The target is a DUF4123 domain-containing protein from Schleiferilactobacillus.

Target sequence: MTTLITVLGSAEYLHSKQANLPASRLLVPWHDDGDALLYSVTNRTLPQFSAAAYFSETNRLGIFGLDDFYHFWYLHFKRTDNALFNNALTPAFLQNILNQTGAAGLWLGQSATEKRAWLMILAVQEPPLAGGHLRDQAPAQMQDYIERSRHSLSGFFAHVYITEEKANAIRSTGEPAAPTA

Starting nanobody, numbered sequentially along the chain: EVQLVESGGGVVQPGRSLRLSCAASGFTFSSYEMHWVRQAPGKGLEWIGNINTNGNAYYNPSLKSLVTISRDDSTNTLYLQMNSLRAEDTAIYYCARPSDEGTLDFSISYFASWGKGTLVTVSS

Folding the sequences together gives this model.
């Protein structure tokens, strides 16, 4: 079983944690005040970290480039909506999300610790549009699930990250920062 | 020892079809999603598609009408069917297996095992 492990925190704190999370990568928020995210993907059973989130992979499509923008969508559902969403995860539905968002990669997993919670990660080459959100480019059916998730107790959350490698490259070239969302 | 061996490449005329095979050994093939990737001369790696353990395939949107990926878990073989080949399809074609530990980012280190590739040349 493939598991995605995430740890949130400052970049400095997360660098200190990388010794405990082999083959991990640091993601930094794109023009956002949020925490950085350290993640790893493994087929092995790992010791539990306190404060880590664990997601069991259900689908993986495409690839995630080092220069891509990583859109993290945290979905929570009421019981009936979760059953509908789970049944909607057909190859055609997921391929259509790639087609309409322009994402080169899609990862989907179910939370190991929260009931009816999911993480969807989309890798997109284009920078986020000023004043817009990638979810507005998703198929209408996916937008409906995002809306259903907003009406759950825990709600819907979205964050955009870039790799630490990309962030360092931007600083080294002196390129202007992208506009804030 | 994980081994992936591609075959079926060669010189073909434009408009023809070609089926590539990847023979896998040294791991439980049925437990891994498998990928096809290609590299045209002087270009970077291009993802073609993948097939998961349930037999569901997903494709690069720019290629989805041109290719079909299948697997046969009884023979540990991955297949790529390519139709209506064009000169721009000239490339080395690789099959690949994701690493057991790593990250999602696409790089040569993302895939723990690569085949040596099979060359497909589409010439008029």
């Amino acid at each position: 079983m493939t598991t995605l492990i995430t740890v949130l925190g400052s970049a400095e704190y997360l660098h200190s944690k990388q010794a405990n999370l082999p083959a991990s990568r640091l993601l930094v928020p794109w023009h956002d005040d949020g925490d950085a995210l350290l993640y790893s993907v493994t087929n092995r059973t790992l010791p539990q970290f306190s404060a880590a989130a664990y997601f069991s992979e259900t689908n993986r499509l495409g690839i995630f480039g080092l220069d891509d923008f990583y859109h993290f969508w945290y979905l929570h559902f009421k019981r009936t909506d979760n059953a509908l969403f789970n049944n909607a995860l057909t190859p055609a539905f997921l391929q259509n999300i790639l087609n309409q968002t322009g994402a080169a990669g899609l990862w989907l997993g179910q939370s190991a610790t929260e009931k009816r919670a999911w993480l969807m990660i989309l890798a997109v080459q284009e920078p986020p549009l000023a004043g817009g959100h990638l979810r507005d480019q998703a198929p209408a059916q996916m937008q409906d699930y995002i809306e259903r998730s907003r009406h759950s107790l825990s709600g819907f959350f979205a964050h955009v990250y870039i790799t630490e490698e990309k962030a360092n490259a931007i600083r080294s070239t002196g390129e202007p920062a992208a506009p804030t969302a | 020892e994980v081994q992936l061996v591609e075959s079926g490449g060669g010189v073909v005329q434009p408009g023809r079809s070609l089926r590539l095979s990847c023979a896998a050994s040294g791991f439980t093939f049925s437990s891994y999603e498998m990928h096809w990737v290609r590299q045209a001369p002087g270009k970077g790696l291009e993802w073609i598609g993948n097939i998961n353990t349930n037999g569901n395939a997903y494709y690069n949107p720019s290629l989805k009408s041109l290719v079909t990926i299948s697997r046969d878990d009884s023979t540990n073989t991955l297949y790529l069917q390519m139709n209506s080949l064009r000169a721009e399809d000239t490339a080395i074609y690789y099959c690949a297996r994701p690493s057991d530990e790593g990250t999602l980012d696409f790089s040569i280190s993302y895939f723990a095992s690569w085949g040596k590739g099979t060359l497909v040349t589409v010439s008029s």

All structures and binding outcomes here are computed predictions, and experiments might show something different.

## Design 1: E33I+N50H

With E33I+N50H in place, predicted binding falls relative to the starting nanobody, which remains the working design. Binder E33 in CDR1 forms a salt bridge with target R60, despite lying near the like-charged target E57. Binder N50 in CDR2 hydrogen-bonds to that arginine's backbone. The variant cannot be placed reliably. Disrupting these polar contacts may be responsible, but the replacements cannot be judged separately.

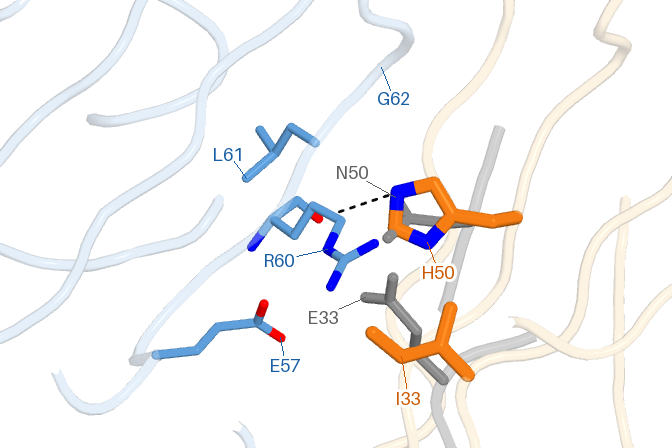
E33I+N50H near target E57, R60, L61 and G62, with old side chains gray, new ones orange and target residues blue. Only one of the repeated predictions is pictured each time, with dashes for its possible hydrogen bonds; some don't hold up in repeat predictions, and the text doesn't count them.

## Design 2: T103I

Predicted binding after T103I is better than that of the working design. In CDR3, isoleucine touches target S24, R25 and Y39 just as threonine does, while framework W47 and P61 gain contact with target L98. A fully nonpolar side chain probably suits the tyrosine ring and arginine stem better. T103I is carried forward.

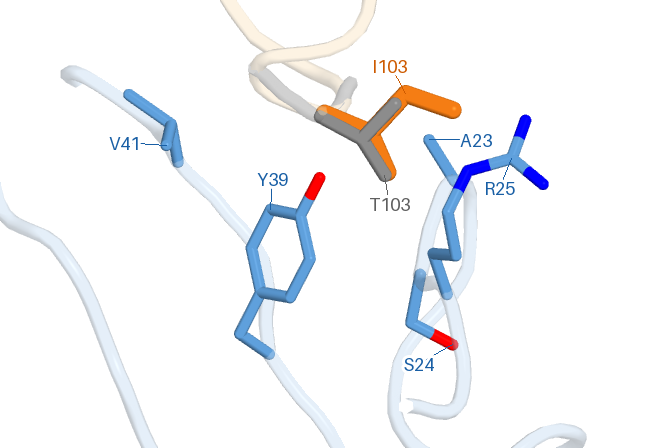
T103I beside target S24, R25 and Y39.

## Design 3: Y58N

Calculations indicate that Y58N strongly disfavors complex formation. Binder Y58 in CDR2 rests against target L61, P91 and L94, and the variant has no dependable binding mode. Asparagine is probably too small and polar to cover this hydrophobic patch.

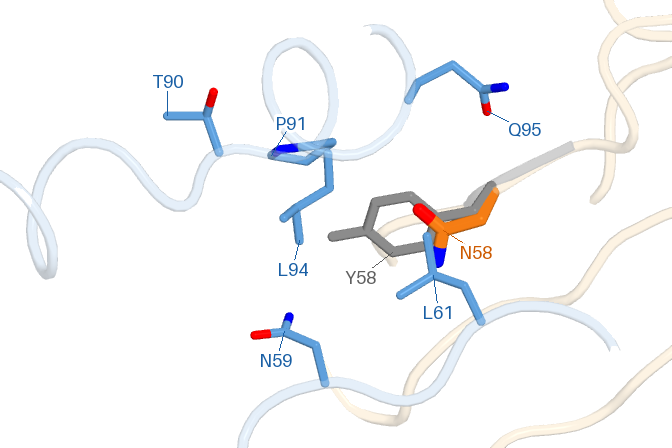
Y58N laid onto the earlier pose, near target L61, P91 and L94.

## Design 4: Y110V

The Y110V variant is predicted to bind about as well as the working design. Binder Y110 in CDR3 lies against target R60, whereas valine makes no lasting contact. The backbone hydrogen bond between binder F106 and target F64 also disappears. The tyrosine seems dispensable in this pose, but the replacement is not kept.

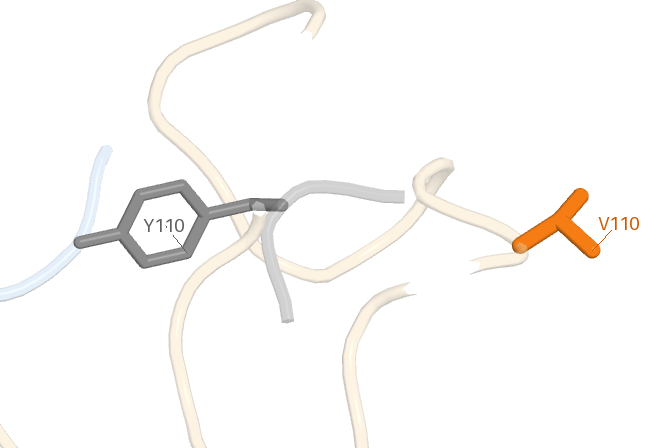
Y110V with the old binder laid onto the new pose and no target residue close enough to draw.

## Design 5: N56L

With N56L in place, predicted binding falls sharply. Binder N56 in CDR2 touches target P91, and the leucine variant finds no reliable placement. Leucine would ordinarily suit a proline surface, so this contact does not explain the loss.

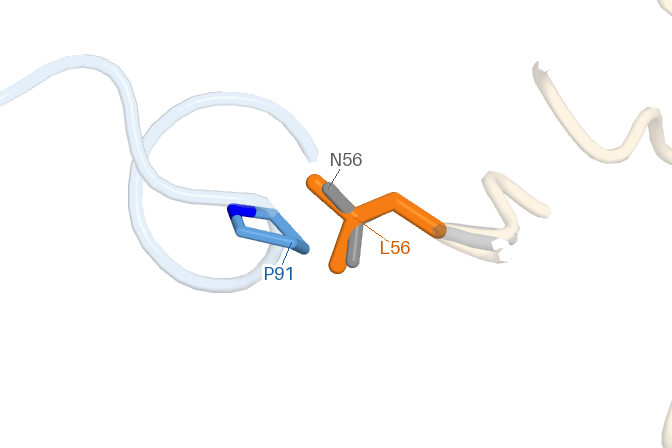
N56L laid onto the earlier pose beside target P91.

## Design 6: F111R

Modelled binding after F111R is far worse than that of the working design. Binder F111 in CDR3 sits against target I63, while the variant's position is uncertain. A charged, flexible arginine is probably a poor partner for isoleucine and may also support the binder's loop less well.

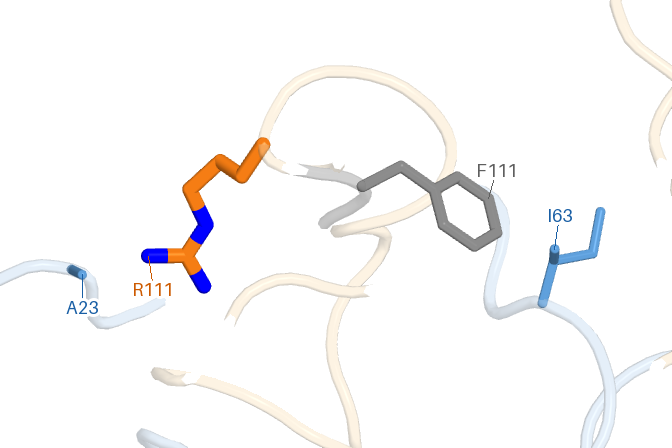
F111R laid onto the earlier pose near target A23 and I63.

## Design 7: N56Q+D105E

Calculations indicate that N56Q+D105E strongly disfavors complex formation. Binder N56 touches target P91, while D105 in CDR3 forms a salt bridge with target R25 and contacts target L66. Each replacement keeps its functional group but adds a methylene, and no convincing complex emerges. Side-chain length may matter at either position or both.

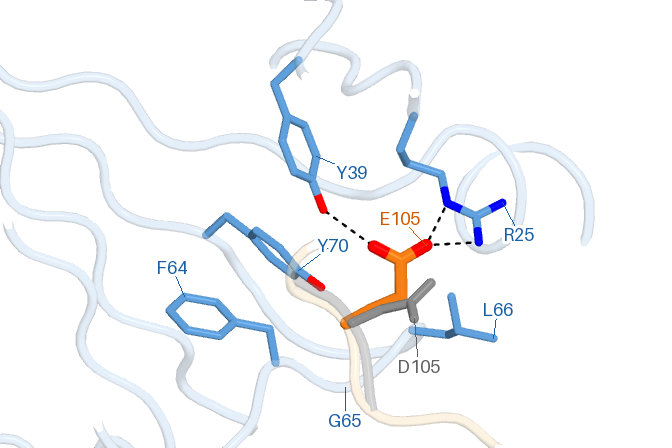
D105E near target R25, F64 and L66.

## Design 8: Y58L

The Y58L variant is predicted to be a much weaker binder than the working design. Without the ring that covers target L61, P91 and L94, the binder again lacks a well-defined pose. Together with Y58N, this suggests that the patch needs a broad aromatic face and that hydrophobicity alone is insufficient.

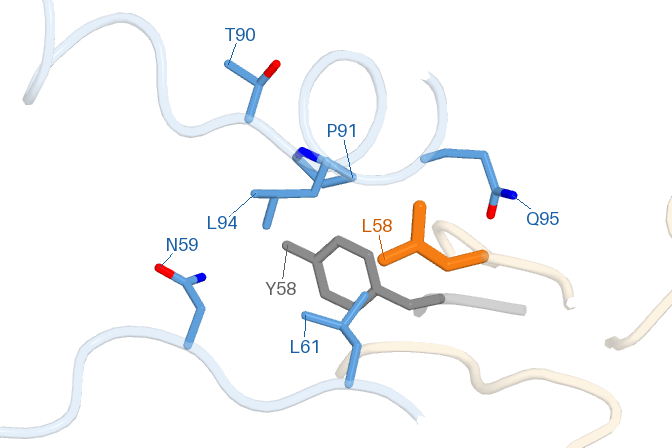
Y58L near target L61, P91 and L94.

## Design 9: L104W

With L104W in place, predicted binding stays roughly level. Binder L104 in CDR3 contacts a hydrophobic cluster of target Y39, V41, F64 and W107. Tryptophan retains these partners and reaches target I121, but the pose shifts and binder W47 leaves target L61 and L98. Gains and losses may cancel, and leucine is retained.

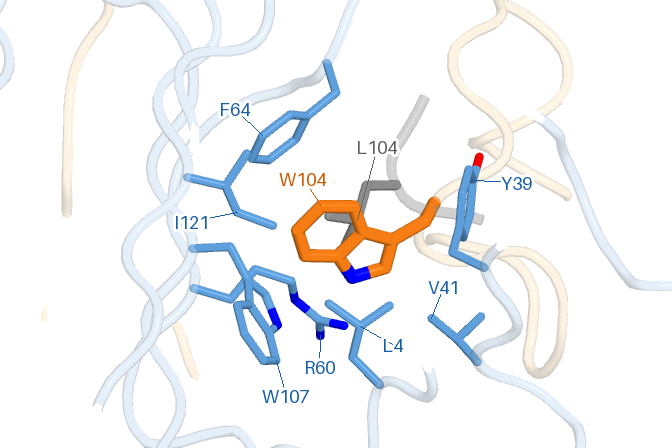
L104W among target Y39, V41, F64, W107 and I121.

## Design 10: F29V+Y58F

Predicted binding after F29V+Y58F is better than that of the working design. Binder position 29 in CDR1 has no persistent target contact before or after. Binder F58 keeps an aromatic ring on target L61 and P91 but no longer touches L94.

Elsewhere, binder P61 gains target G102 and A103, and the binder L104 backbone hydrogen-bonds to target Y70. Hydrogen bonds from binder N50 to target R60 and from binder D100 to target N43 are lost. Neither replacement can be credited alone from this comparison, and both are carried forward.

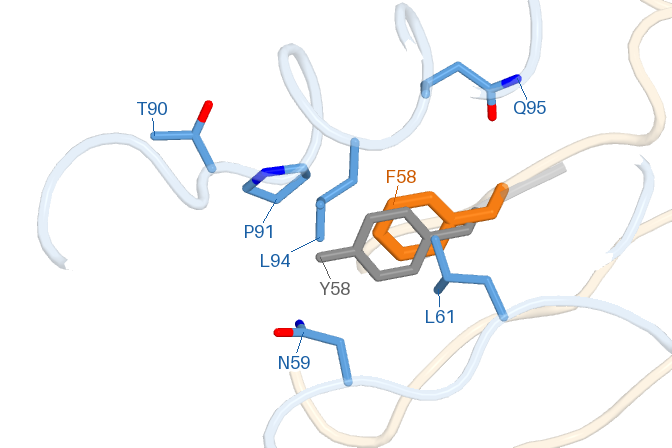
Y58F beside target L61, P91 and L94.

## Design 11: I103L

Calculations indicate that I103L favors complex formation. Binder I103 by now only grazes target A23 and Y39, whereas leucine settles against target P22, A23 and T42. The pose shifts, and the binder G102 backbone gains hydrogen bonds to target T42 and N43.

Binder L104 withdraws from target Y39 and F64, and in this arrangement binder F106 occupies the hydrophobic cluster. Moving the side-chain branch away from the backbone may let CDR3 lie differently against the target. This variant becomes the working design.

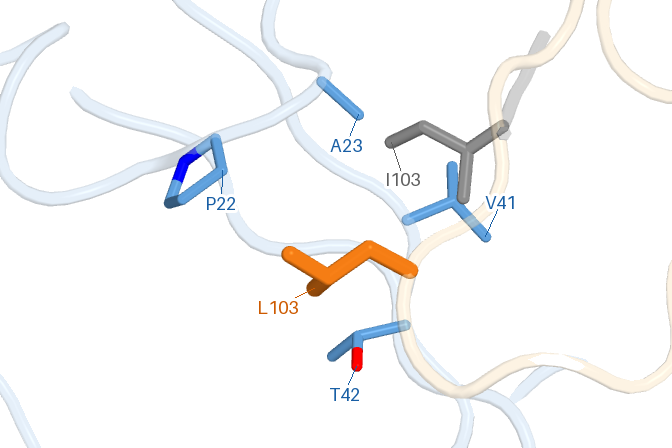
I103L with the old binder laid onto the new pose, near target P22, A23 and T42.

## Design 12: L104F

The L104F variant is predicted to bind much more weakly than the working design. Phenylalanine preserves the backbone hydrogen bond with target V41 but loses leucine's packing against that residue. Binder I108 also loses contact with target I63. Since tryptophan is tolerated in the earlier pose, the penalty may reflect a poor fit in the rearranged loop more than size itself.

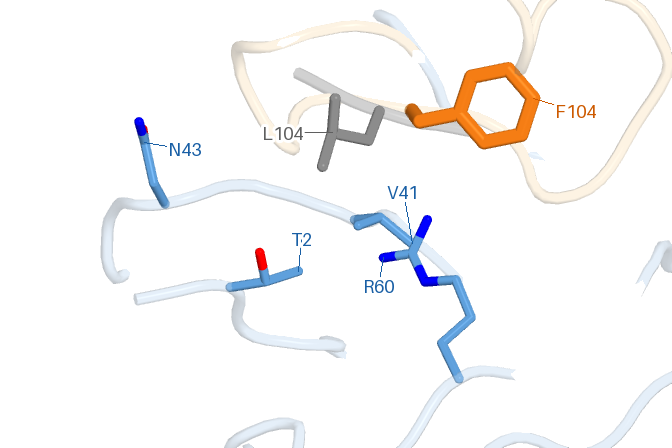
L104F near target T2, V41, N43 and R60.

## Design 13: Y110D

With Y110D in place, computed binding drops steeply. Aspartate gives up tyrosine's contact with target R60 and forms no stable salt bridge in return. The pose shifts, and binder G102 loses its hydrogen bonds to target T42 and N43. Although valine is tolerated earlier, the present loop arrangement may depend on the tyrosine as a brace.

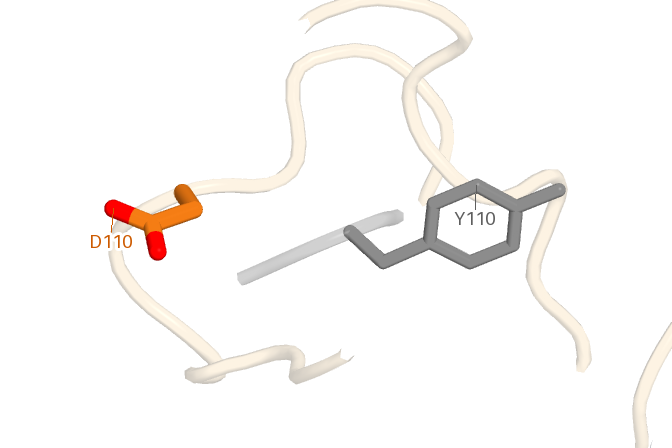
Y110D with the old binder laid onto the new pose and no target residue near enough to show.

## Design 14: Y110H

Predicted binding after Y110H is far worse than that of the working design. Histidine only brushes target R60, the pose moves, and binder G102 again loses its bonds to target T42 and N43. A smaller, more polar ring apparently cannot supply the same support.

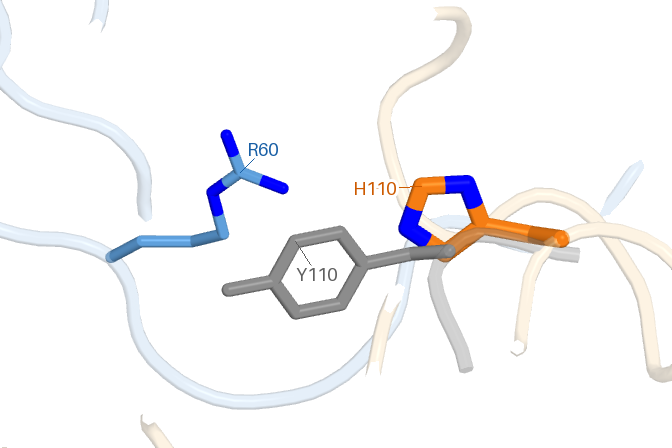
Y110H beside target R60.

## Design 15: F58Y+L104I

Calculations indicate that F58Y+L104I disfavors complex formation. Binder position 58 still touches target L61 and P91. Binder I104 extends its packing from target V41 to Y39, F64 and W107 but lacks leucine's backbone bond with V41. The pose shifts and binder G102 loses its bonds to target T42 and N43, which may outweigh the added packing. Either replacement could contribute.

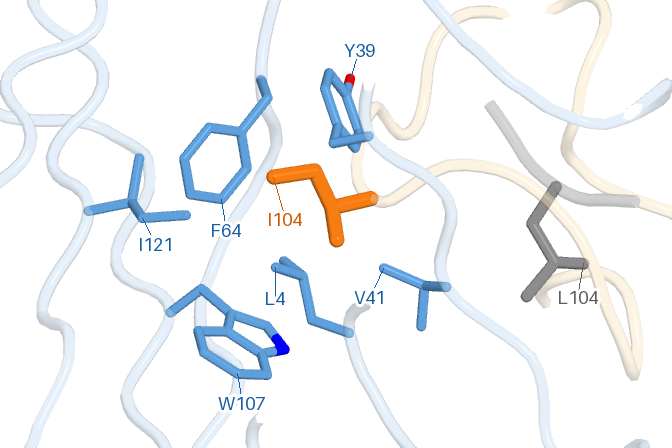
L104I with the old binder laid onto the new pose, among target Y39, V41, F64 and W107.

## Design 16: F58Y

The F58Y variant is a weaker predicted binder than the working design. Tyrosine keeps target L61 and P91 and adds L94, but binder L103 loses target T42 and binder I108 loses target I63. This isolates a preference for phenylalanine in the current background, perhaps because the hydroxyl alters how the binder sits.

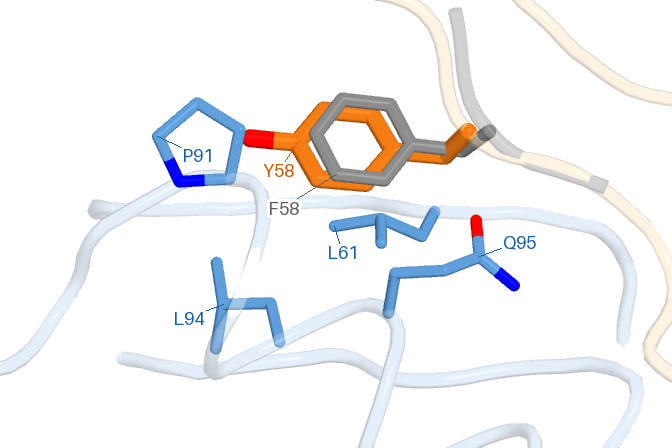
F58Y near target L61, P91, L94 and Q95.

## Design 17: N56S+F106M

With N56S+F106M in place, predicted binding falls substantially. Serine maintains asparagine's contact with target P91. Methionine retains target Y39, V41, F64 and W107 and gains a backbone bond with F64, but misses target L4 and I121, which phenylalanine reaches. Poorer filling of the cluster is a plausible cause, although N56S may share responsibility.

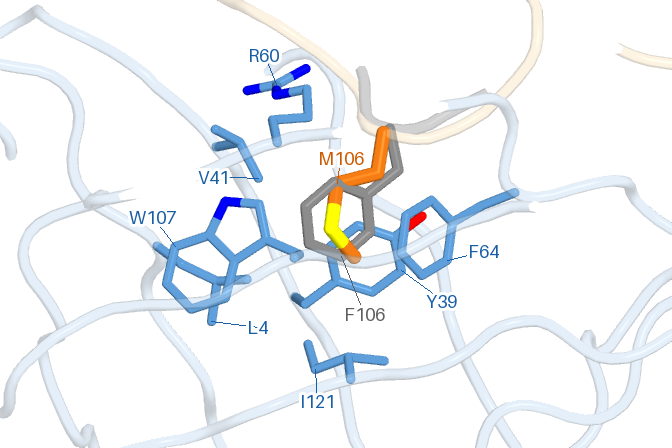
F106M among target L4, Y39, V41, F64, W107 and I121.

## Design 18: Y59N

Modelled binding after Y59N is far worse than that of the working design. This CDR2 position keeps its backbone hydrogen bond to target Q95. However, binder W47, K64 and G102 lose contacts with target L61, N99 and T42, respectively. Other contacts form, so the cause is unclear, but the tyrosine may help organize the binding surface.

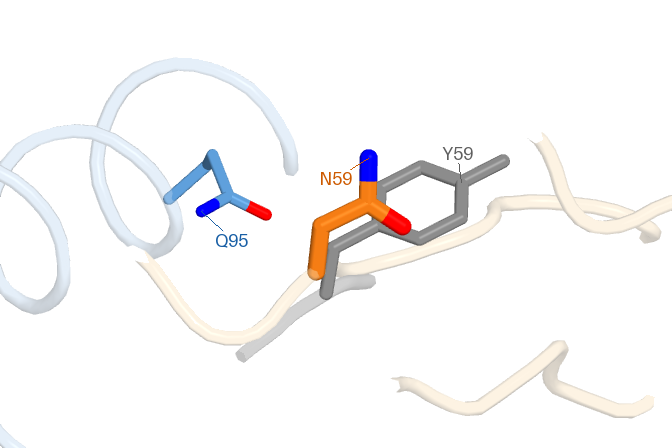
Y59N beside target Q95.

## Overall result

Design 11 is the best overall, carrying F29V+Y58F+T103L relative to the starting nanobody. Its predicted binding is far better than at the start, with moderate confidence in the modelled interface.

Final sequence: EVQLVESGGGVVQPGRSLRLSCAASGFTVSSYEMHWVRQAPGKGLEWIGNINTNGNAFYNPSLKSLVTISRDDSTNTLYLQMNSLRAEDTAIYYCARPSDEGLLDFSISYFASWGKGTLVTVSS

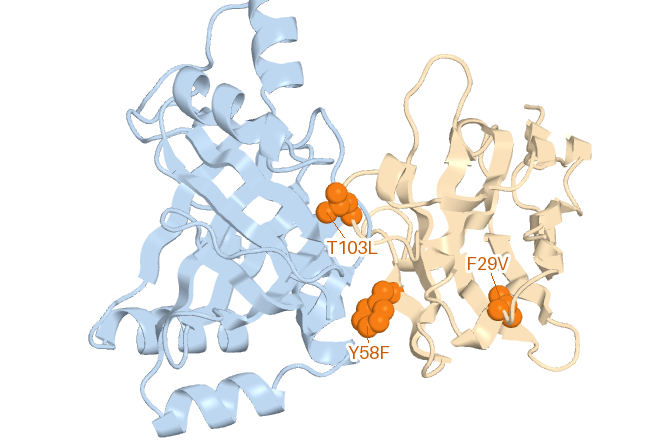
The final complex, with the target pale blue, the binder pale orange and the side chains from F29V+Y58F+T103L as orange spheres.

## What the target wants

The predictions favor a CDR3 that combines nonpolar packing with backbone hydrogen bonds along target V41 to R44. Binder G102 and L104 supply backbone bonds, leucine at 103 fits target P22, A23 and T42, and F106 fills the hydrophobic cluster. Binder D105 offers a negative charge to target R25, while aromatic Y110 and F111 rest on target R60 and I63, respectively.

Outside CDR3, the predictions favor an aromatic ring at binder position 58, preferably phenylalanine, against target L61 and P91, with binder N56 and Y59 retained. Framework W47 and P61 extend the nonpolar contact, although neither is varied.

Replacements to avoid are those that remove the rings at binder positions 58, 59 or 111, put leucine at 56 or, in the final pose, put phenylalanine at 104 or a smaller polar residue at 110. Tolerance seen in one pose should not be assumed to hold once the loop moves.